A binder for the DUF6894 domain-containing protein from Devosia faces a chemically mixed site. Nonpolar side chains from helix and strand lie among charged and polar ones, so a nanobody must cover the greasy surface without stranding polar groups away from water. All structures and outcomes described here are computed, and none has been measured.

The target sequence: MPRYFFHVRDGQYLPDLSGTLCESDEQARAQAISAASEMIVQLGARFFDLRGWQMRVEEEGGRPLFTLYFSGLIVAAE

The starting nanobody: QVQLVESGGGLVQAGGTLKLSCAASGSISRFNLLAWYRQAPGKQRELVASITSGGSTYYADSVKGRFTISKDNAENTLYLRMNSLKPEDTAVYYCKALELRGPRLYAYWGQGTQVTVSS

The predicted pose of the binder on its target:
């Protein structure tokens, strides 16, 4: 199975040094979406304290697959 | 597997001060979020304070201005300094860490330390 790396930036760069075996690019994409969704849930309201959250996924050897971006903005009432 | 061990709890009179520590078995610099929760008898566990990997802090309204969360990456330890303690602060205090490792999110909890504030 190919190895994929899931690098995170959430105000600090958190590289994935070990990587994870996935059956396919499709599985890597599904796992990344699931992980990002659960992170947002676990952060709850703290999600709005982040200045953007990013996960960049690449295959072993450096082939880029995709990047996920999440952010939230609180709109001030006037 | 990361282990979190709390210490520094105890019995203290109202108005007093305690400092809780949470020692991690590994590097805390990789955690996306570190937090203190508490659970009083008969109540749900509630968030007390949190600190992000980048150092941004949050405090529950009930403790704002009295409690201070901090971390020491070199010592792999999370702290909660509690000043002006009230009987309402009586609870078991838990350390929590969130770690995203590749595509998997892990939550780690300590076993808790008792804080009892007497009038």

Residues are numbered sequentially along each chain, not by an antibody scheme. In the nanobody's CDR1, N32 and L33 rest on target M39 and L43. In CDR2, S53 hydrogen-bonds to target D10, and Y58 lies against target R46. In CDR3, K96, L98 and L105 gather around target Q42, while L100 reaches target W53 and M55, and P103 meets target F6, T20 and Q31. Every substitution is in the nanobody, and each mutant is built from and compared with the incumbent, the best design so far.

L100M with P103K is predicted to weaken binding greatly. The original CDR3 residues touch the target's largely nonpolar strands, and the mutant cannot be placed reliably. Lysine's charge may be unwelcome beside target F6, but the methionine could also contribute.

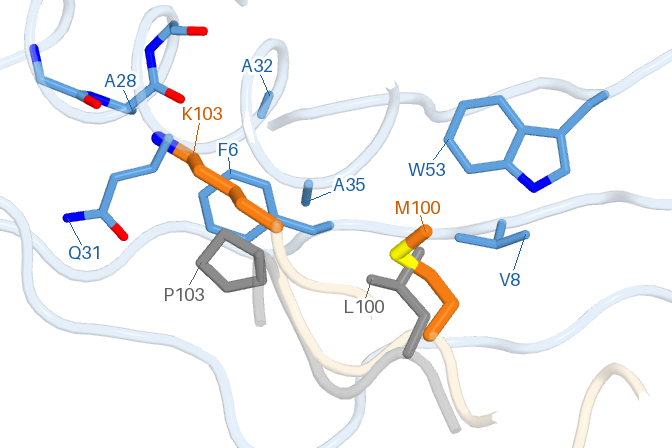
P103K and L100M laid onto the earlier pose near target F6, Q31 and W53, with old side chains gray, new ones orange and target residues blue. Only one of the repeated predictions is pictured each time, with dashes for its possible hydrogen bonds; the text follows the consensus of the predictions, so the two can differ.

T52L comes out far ahead in the prediction and becomes the incumbent. Threonine at this CDR2 position has no consistent partner, whereas leucine lies against target R46 and L50, probably reaching nonpolar surface that the shorter side chain misses. Nanobody S56 also gains hydrogen bonds to R46, and R30 gains contact with target L14.

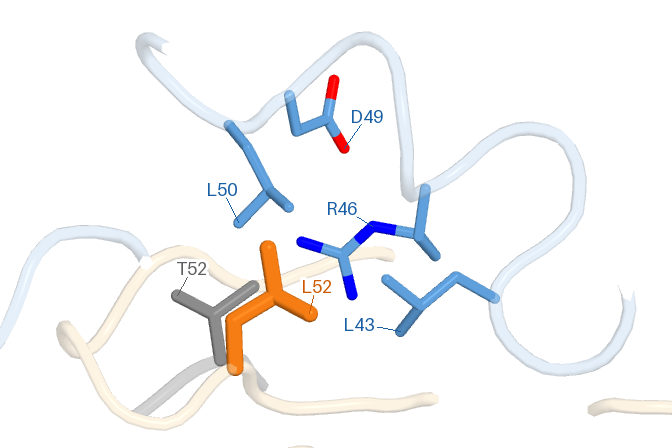
T52L beside target L43, R46, D49 and L50.

S53A with P103Y ranks far worse. Alanine lacks the hydroxyl that bonds to target D10, and nanobody N32 loses its own bond to that aspartate. Tyrosine keeps proline's partners, target F6, T20 and Q31, so its bulk reaches nothing new. Neither substitution can be blamed alone.

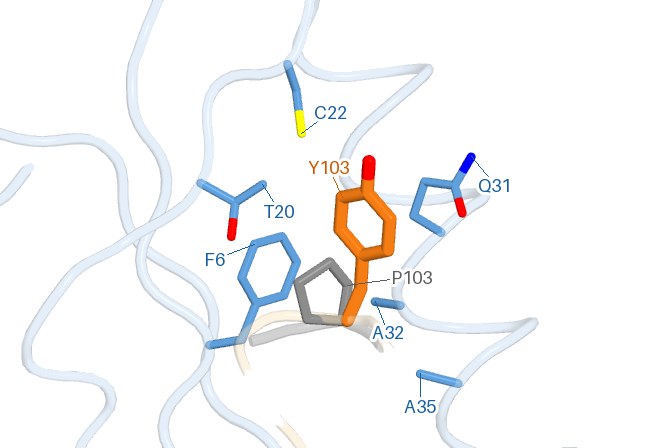
P103Y beside target F6, T20 and Q31.

P103V ranks about level with the incumbent, which stays. Valine retains target F6 and Q31 and trades T20 for A35, while nanobody K96 loses its hydrogen bond to target Q42. A compact nonpolar side chain apparently can stand in for proline.

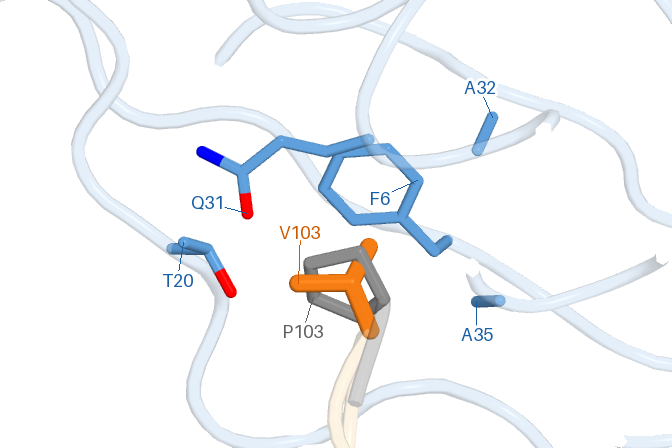
P103V among target F6, T20, Q31 and A35.

L52W is strongly disfavored by the calculation. Leucine's contacts with target R46 and L50 give way to an uncertain complex. The broad, rigid indole may not fit where leucine does.

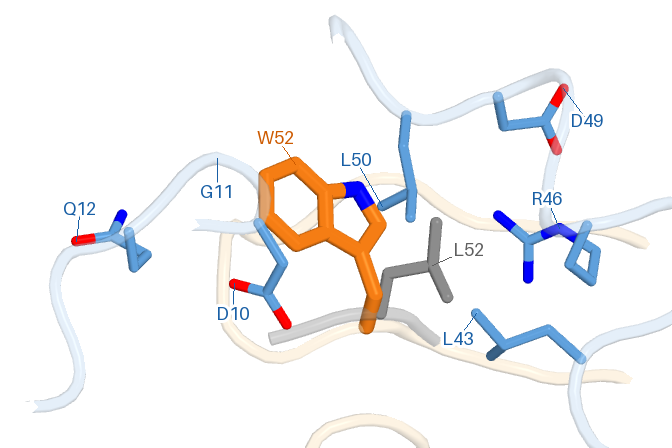
L52W overlaid on the earlier pose, near target R46, D49 and L50.

K96L with P103N is a much poorer predicted binder, with no dependable placement. Leucine cannot supply lysine's hydrogen bond to target Q42, and asparagine would bring a polar amide against target F6. Either could be costly.

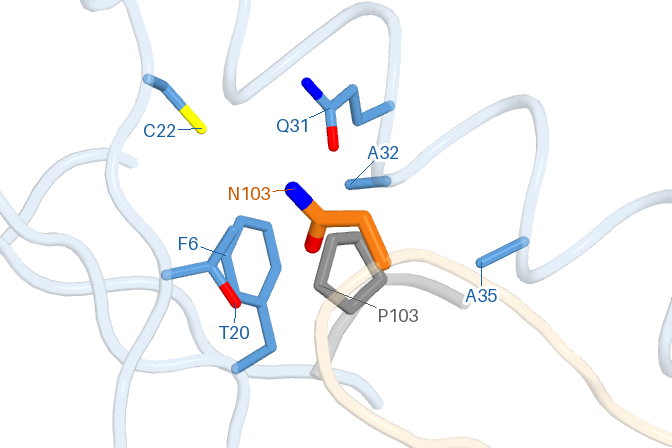
P103N on the earlier pose, near target F6, T20 and Q31.

L52R with G102S falls far behind in the prediction, and its binding mode is unresolved. Arginine would put a positive charge beside target R46, a plausible source of repulsion. Serine adds a side chain where CDR3's glycine only grazes target F6, D16, T20 and M55, and might also constrain the loop.

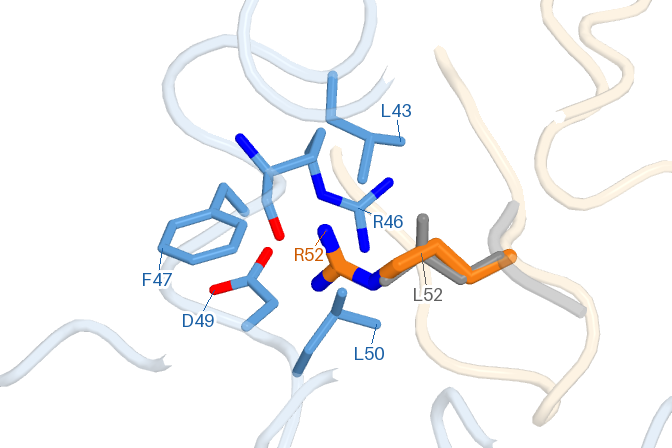
L52R superimposed on the earlier pose, by target R46, D49 and L50.

R30K with K96G ranks much worse and yields no trustworthy complex. In CDR1, R30 lies on target L14 and hydrogen-bonds to the backbone of P15, an arrangement that lysine may not reproduce without the flat guanidinium group. Glycine meanwhile removes the side chain that bonds to target Q42.

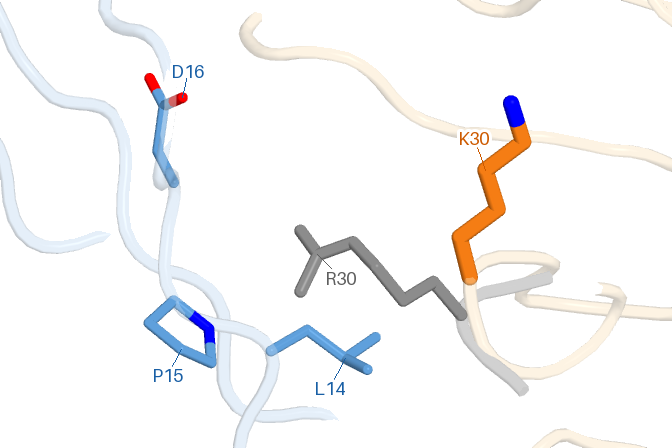
R30K on the earlier pose, next to target L14, P15 and D16.

S53G with T57V is predicted to strengthen binding, and both substitutions are carried forward. Glycine gives up the hydrogen bond to target D10 and only brushes Q12, while valine, like threonine, is marginal to target R46. The gain in contact is elsewhere, as the backbone of nanobody F31 bonds to target Q12. Glycine may let the loops settle closer, though the pair's effects are not separated.

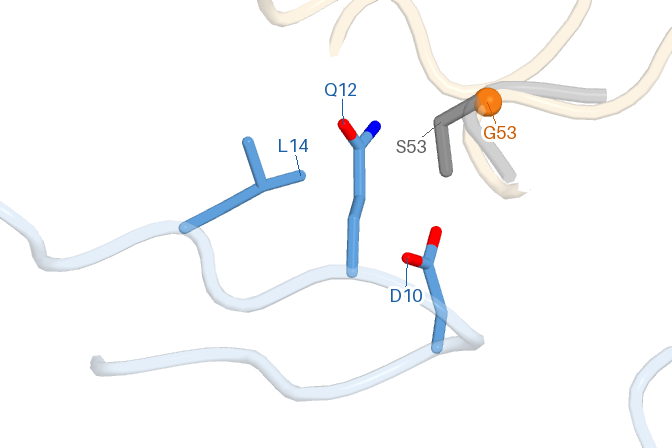
S53G near target D10, Q12 and L14.

Y58D with L98W is favored by the calculation and takes over as incumbent. Aspartate keeps tyrosine's contact with target R46 and offers a complementary charge. Tryptophan lies against target Q42 as leucine does, but also hydrogen-bonds to it, presumably through the indole NH. Nanobody L100 gains contact with target W53, while K96 and L105 lose their hold on Q42, and L52 loses target D49. Either substitution, or both, may account for the improvement.

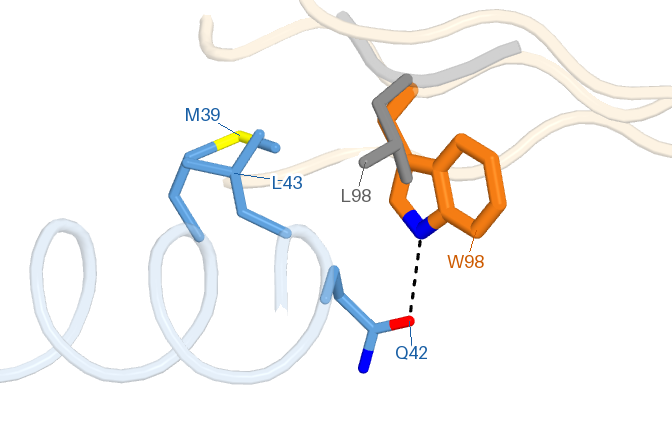
L98W beside target M39, Q42 and L43.

L52F is predicted to weaken binding sharply. Leucine sits against target R46, but with phenylalanine the model finds no convincing arrangement. Together with the tryptophan result, this suggests that nonpolar character is insufficient and that shape matters here.

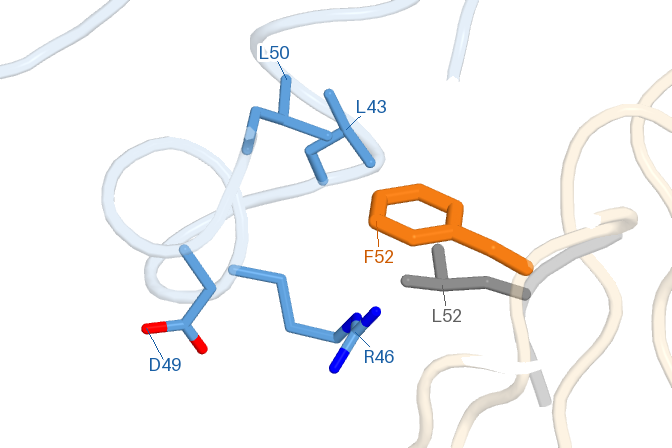
L52F near target L43, R46 and L50.

G53H with S56N comes out far behind, without a reliable pose. Histidine puts a ring where glycine skims target Q12, and asparagine changes the reach of a residue that hydrogen-bonds to target R46. Crowding and disturbed bond geometry are both possible.

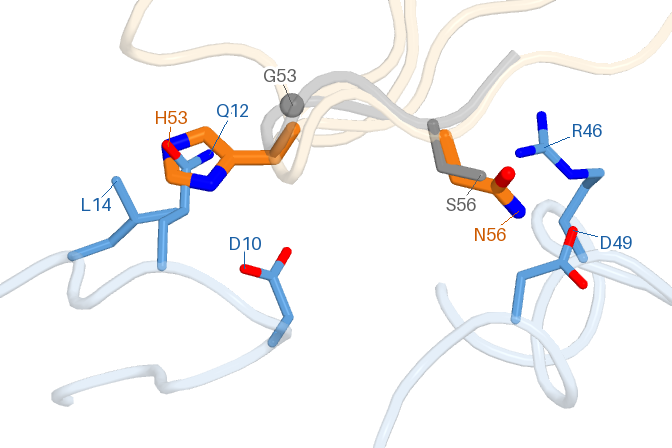
S56N and G53H laid over the earlier pose, near target D10, Q12 and R46.

L105K is a far poorer predicted binder. Leucine covers E38 and M39 on the target's helix, and although lysine might seem a match for the glutamate, the mutant cannot be positioned with confidence. Nonpolar cover probably matters more here than a possible salt bridge.

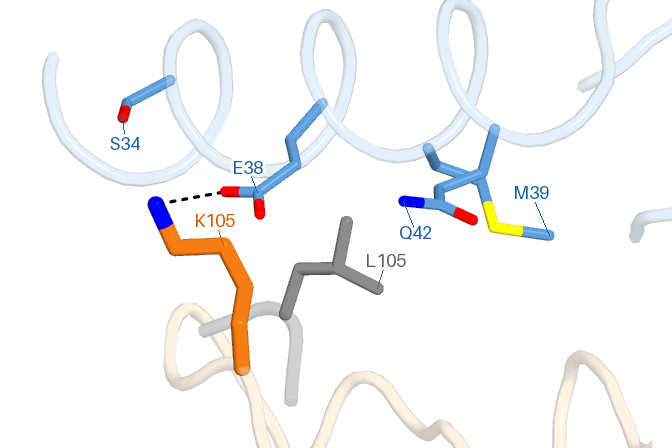
L105K near target E38, M39 and Q42.

P103L ranks far worse, and proline's fit against target F6, T20 and Q31 is replaced by an uncertain pose. Since valine is tolerated in an earlier incumbent, leucine's extra length is a likelier cause than loss of the ring.

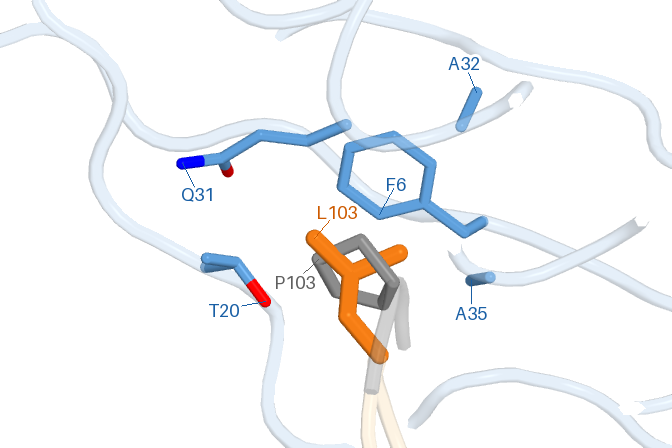
P103L among target F6, T20 and Q31.

P103M is also heavily disfavored by the calculation, with no credible complex. Even a flexible nonpolar chain fails to replace proline beside target F6, which again suggests limited room.

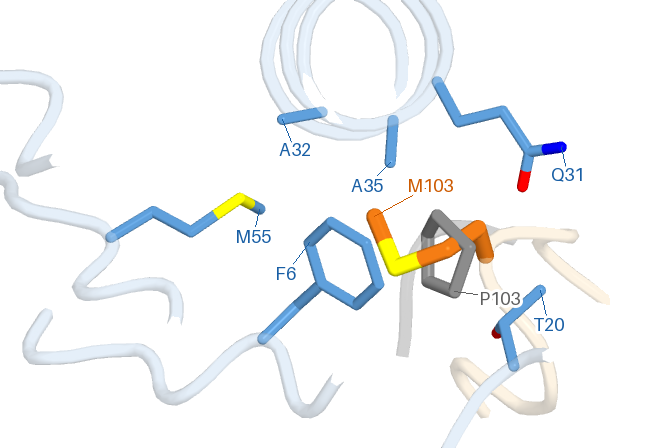
P103M near target F6, Q31 and M55.

F31V with L100A is predicted to weaken binding greatly, leaving the pose in doubt. Alanine is probably too short to keep leucine's contact with target W53. F31 has only slight contact with target Q12, but its ring could support CDR1, so the cause remains open.

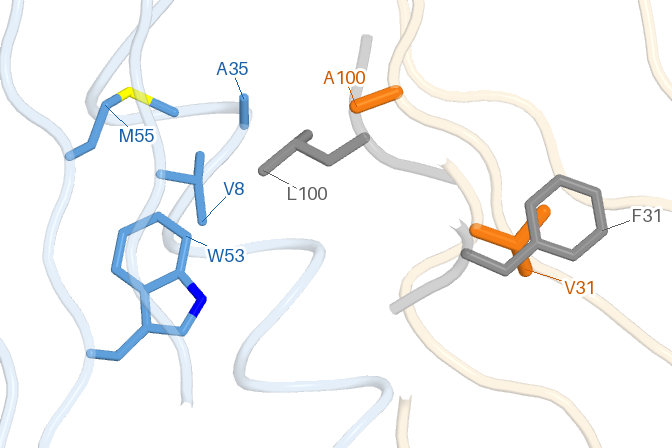
L100A and F31V on the earlier pose, with target V8, W53 and M55.

L100H with L105M lands far behind in the prediction. Histidine leaves target W53 for V8 and A35, while methionine keeps target E38 and M39. Nanobody W98 loses its hydrogen bond to target Q42 and N32 loses target M39, although W98 gains target L43 and L52 regains target D49. A polar ring in nonpolar surroundings may be the problem, but it is not tested alone.

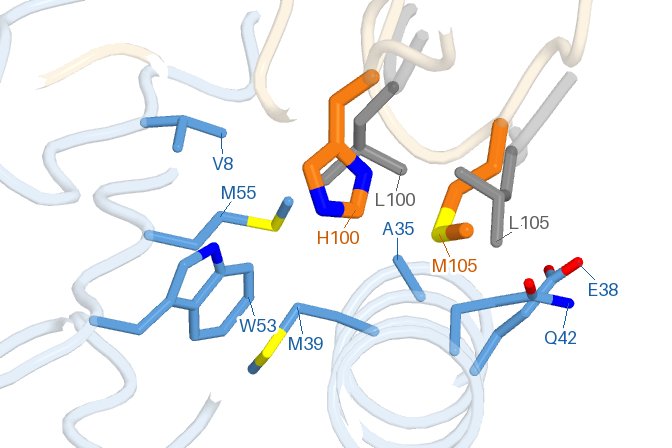
L100H and L105M with target V8, A35, E38, M39 and W53.

The best design carries T52L, S53G, T57V, Y58D and L98W. It ranks far better than the start, and its interface is predicted with confidence.

Its sequence: QVQLVESGGGLVQAGGTLKLSCAASGSISRFNLLAWYRQAPGKQRELVASILGGGSVDYADSVKGRFTISKDNAENTLYLRMNSLKPEDTAVYYCKAWELRGPRLYAYWGQGTQVTVSS

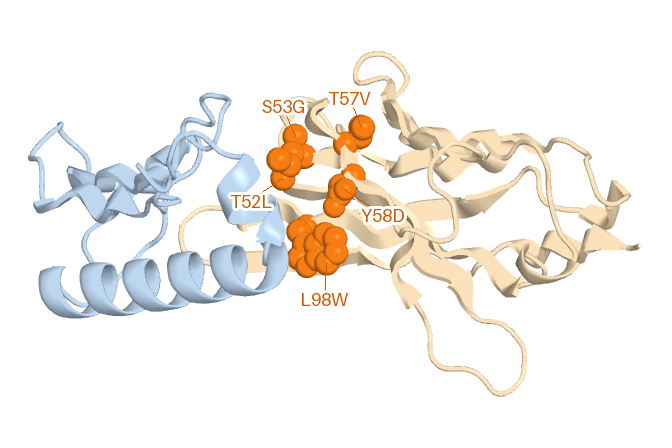
The final complex, with the target pale blue, the nanobody pale orange and side chains that differ from the start as orange spheres.

The predictions favor a binder that surrounds target R46 with CDR2, using leucine at 52, the clearest single gain, hydrogen-bonding serines at 50 and 56, and aspartate at 58. Aspartate 58 is favored in combination with tryptophan at 98, which both covers and bonds to target Q42. Glycine at 53 is likewise favored together with valine at 57. In CDR1, R30 holds target L14 and P15, N32 engages D10 and M39, and L33 covers L43.

For the rest of CDR3, the predictions favor nonpolar side chains of the right size: leucine at 100 against target W53, proline or perhaps valine at 103 against F6, and leucine at 105 over E38 and M39. They argue against aromatic rings at 52, longer chains at 103 and lysine at 105. Polar or charged replacements at 52, 100 and 103 also look unpromising, though that evidence comes only from paired substitutions.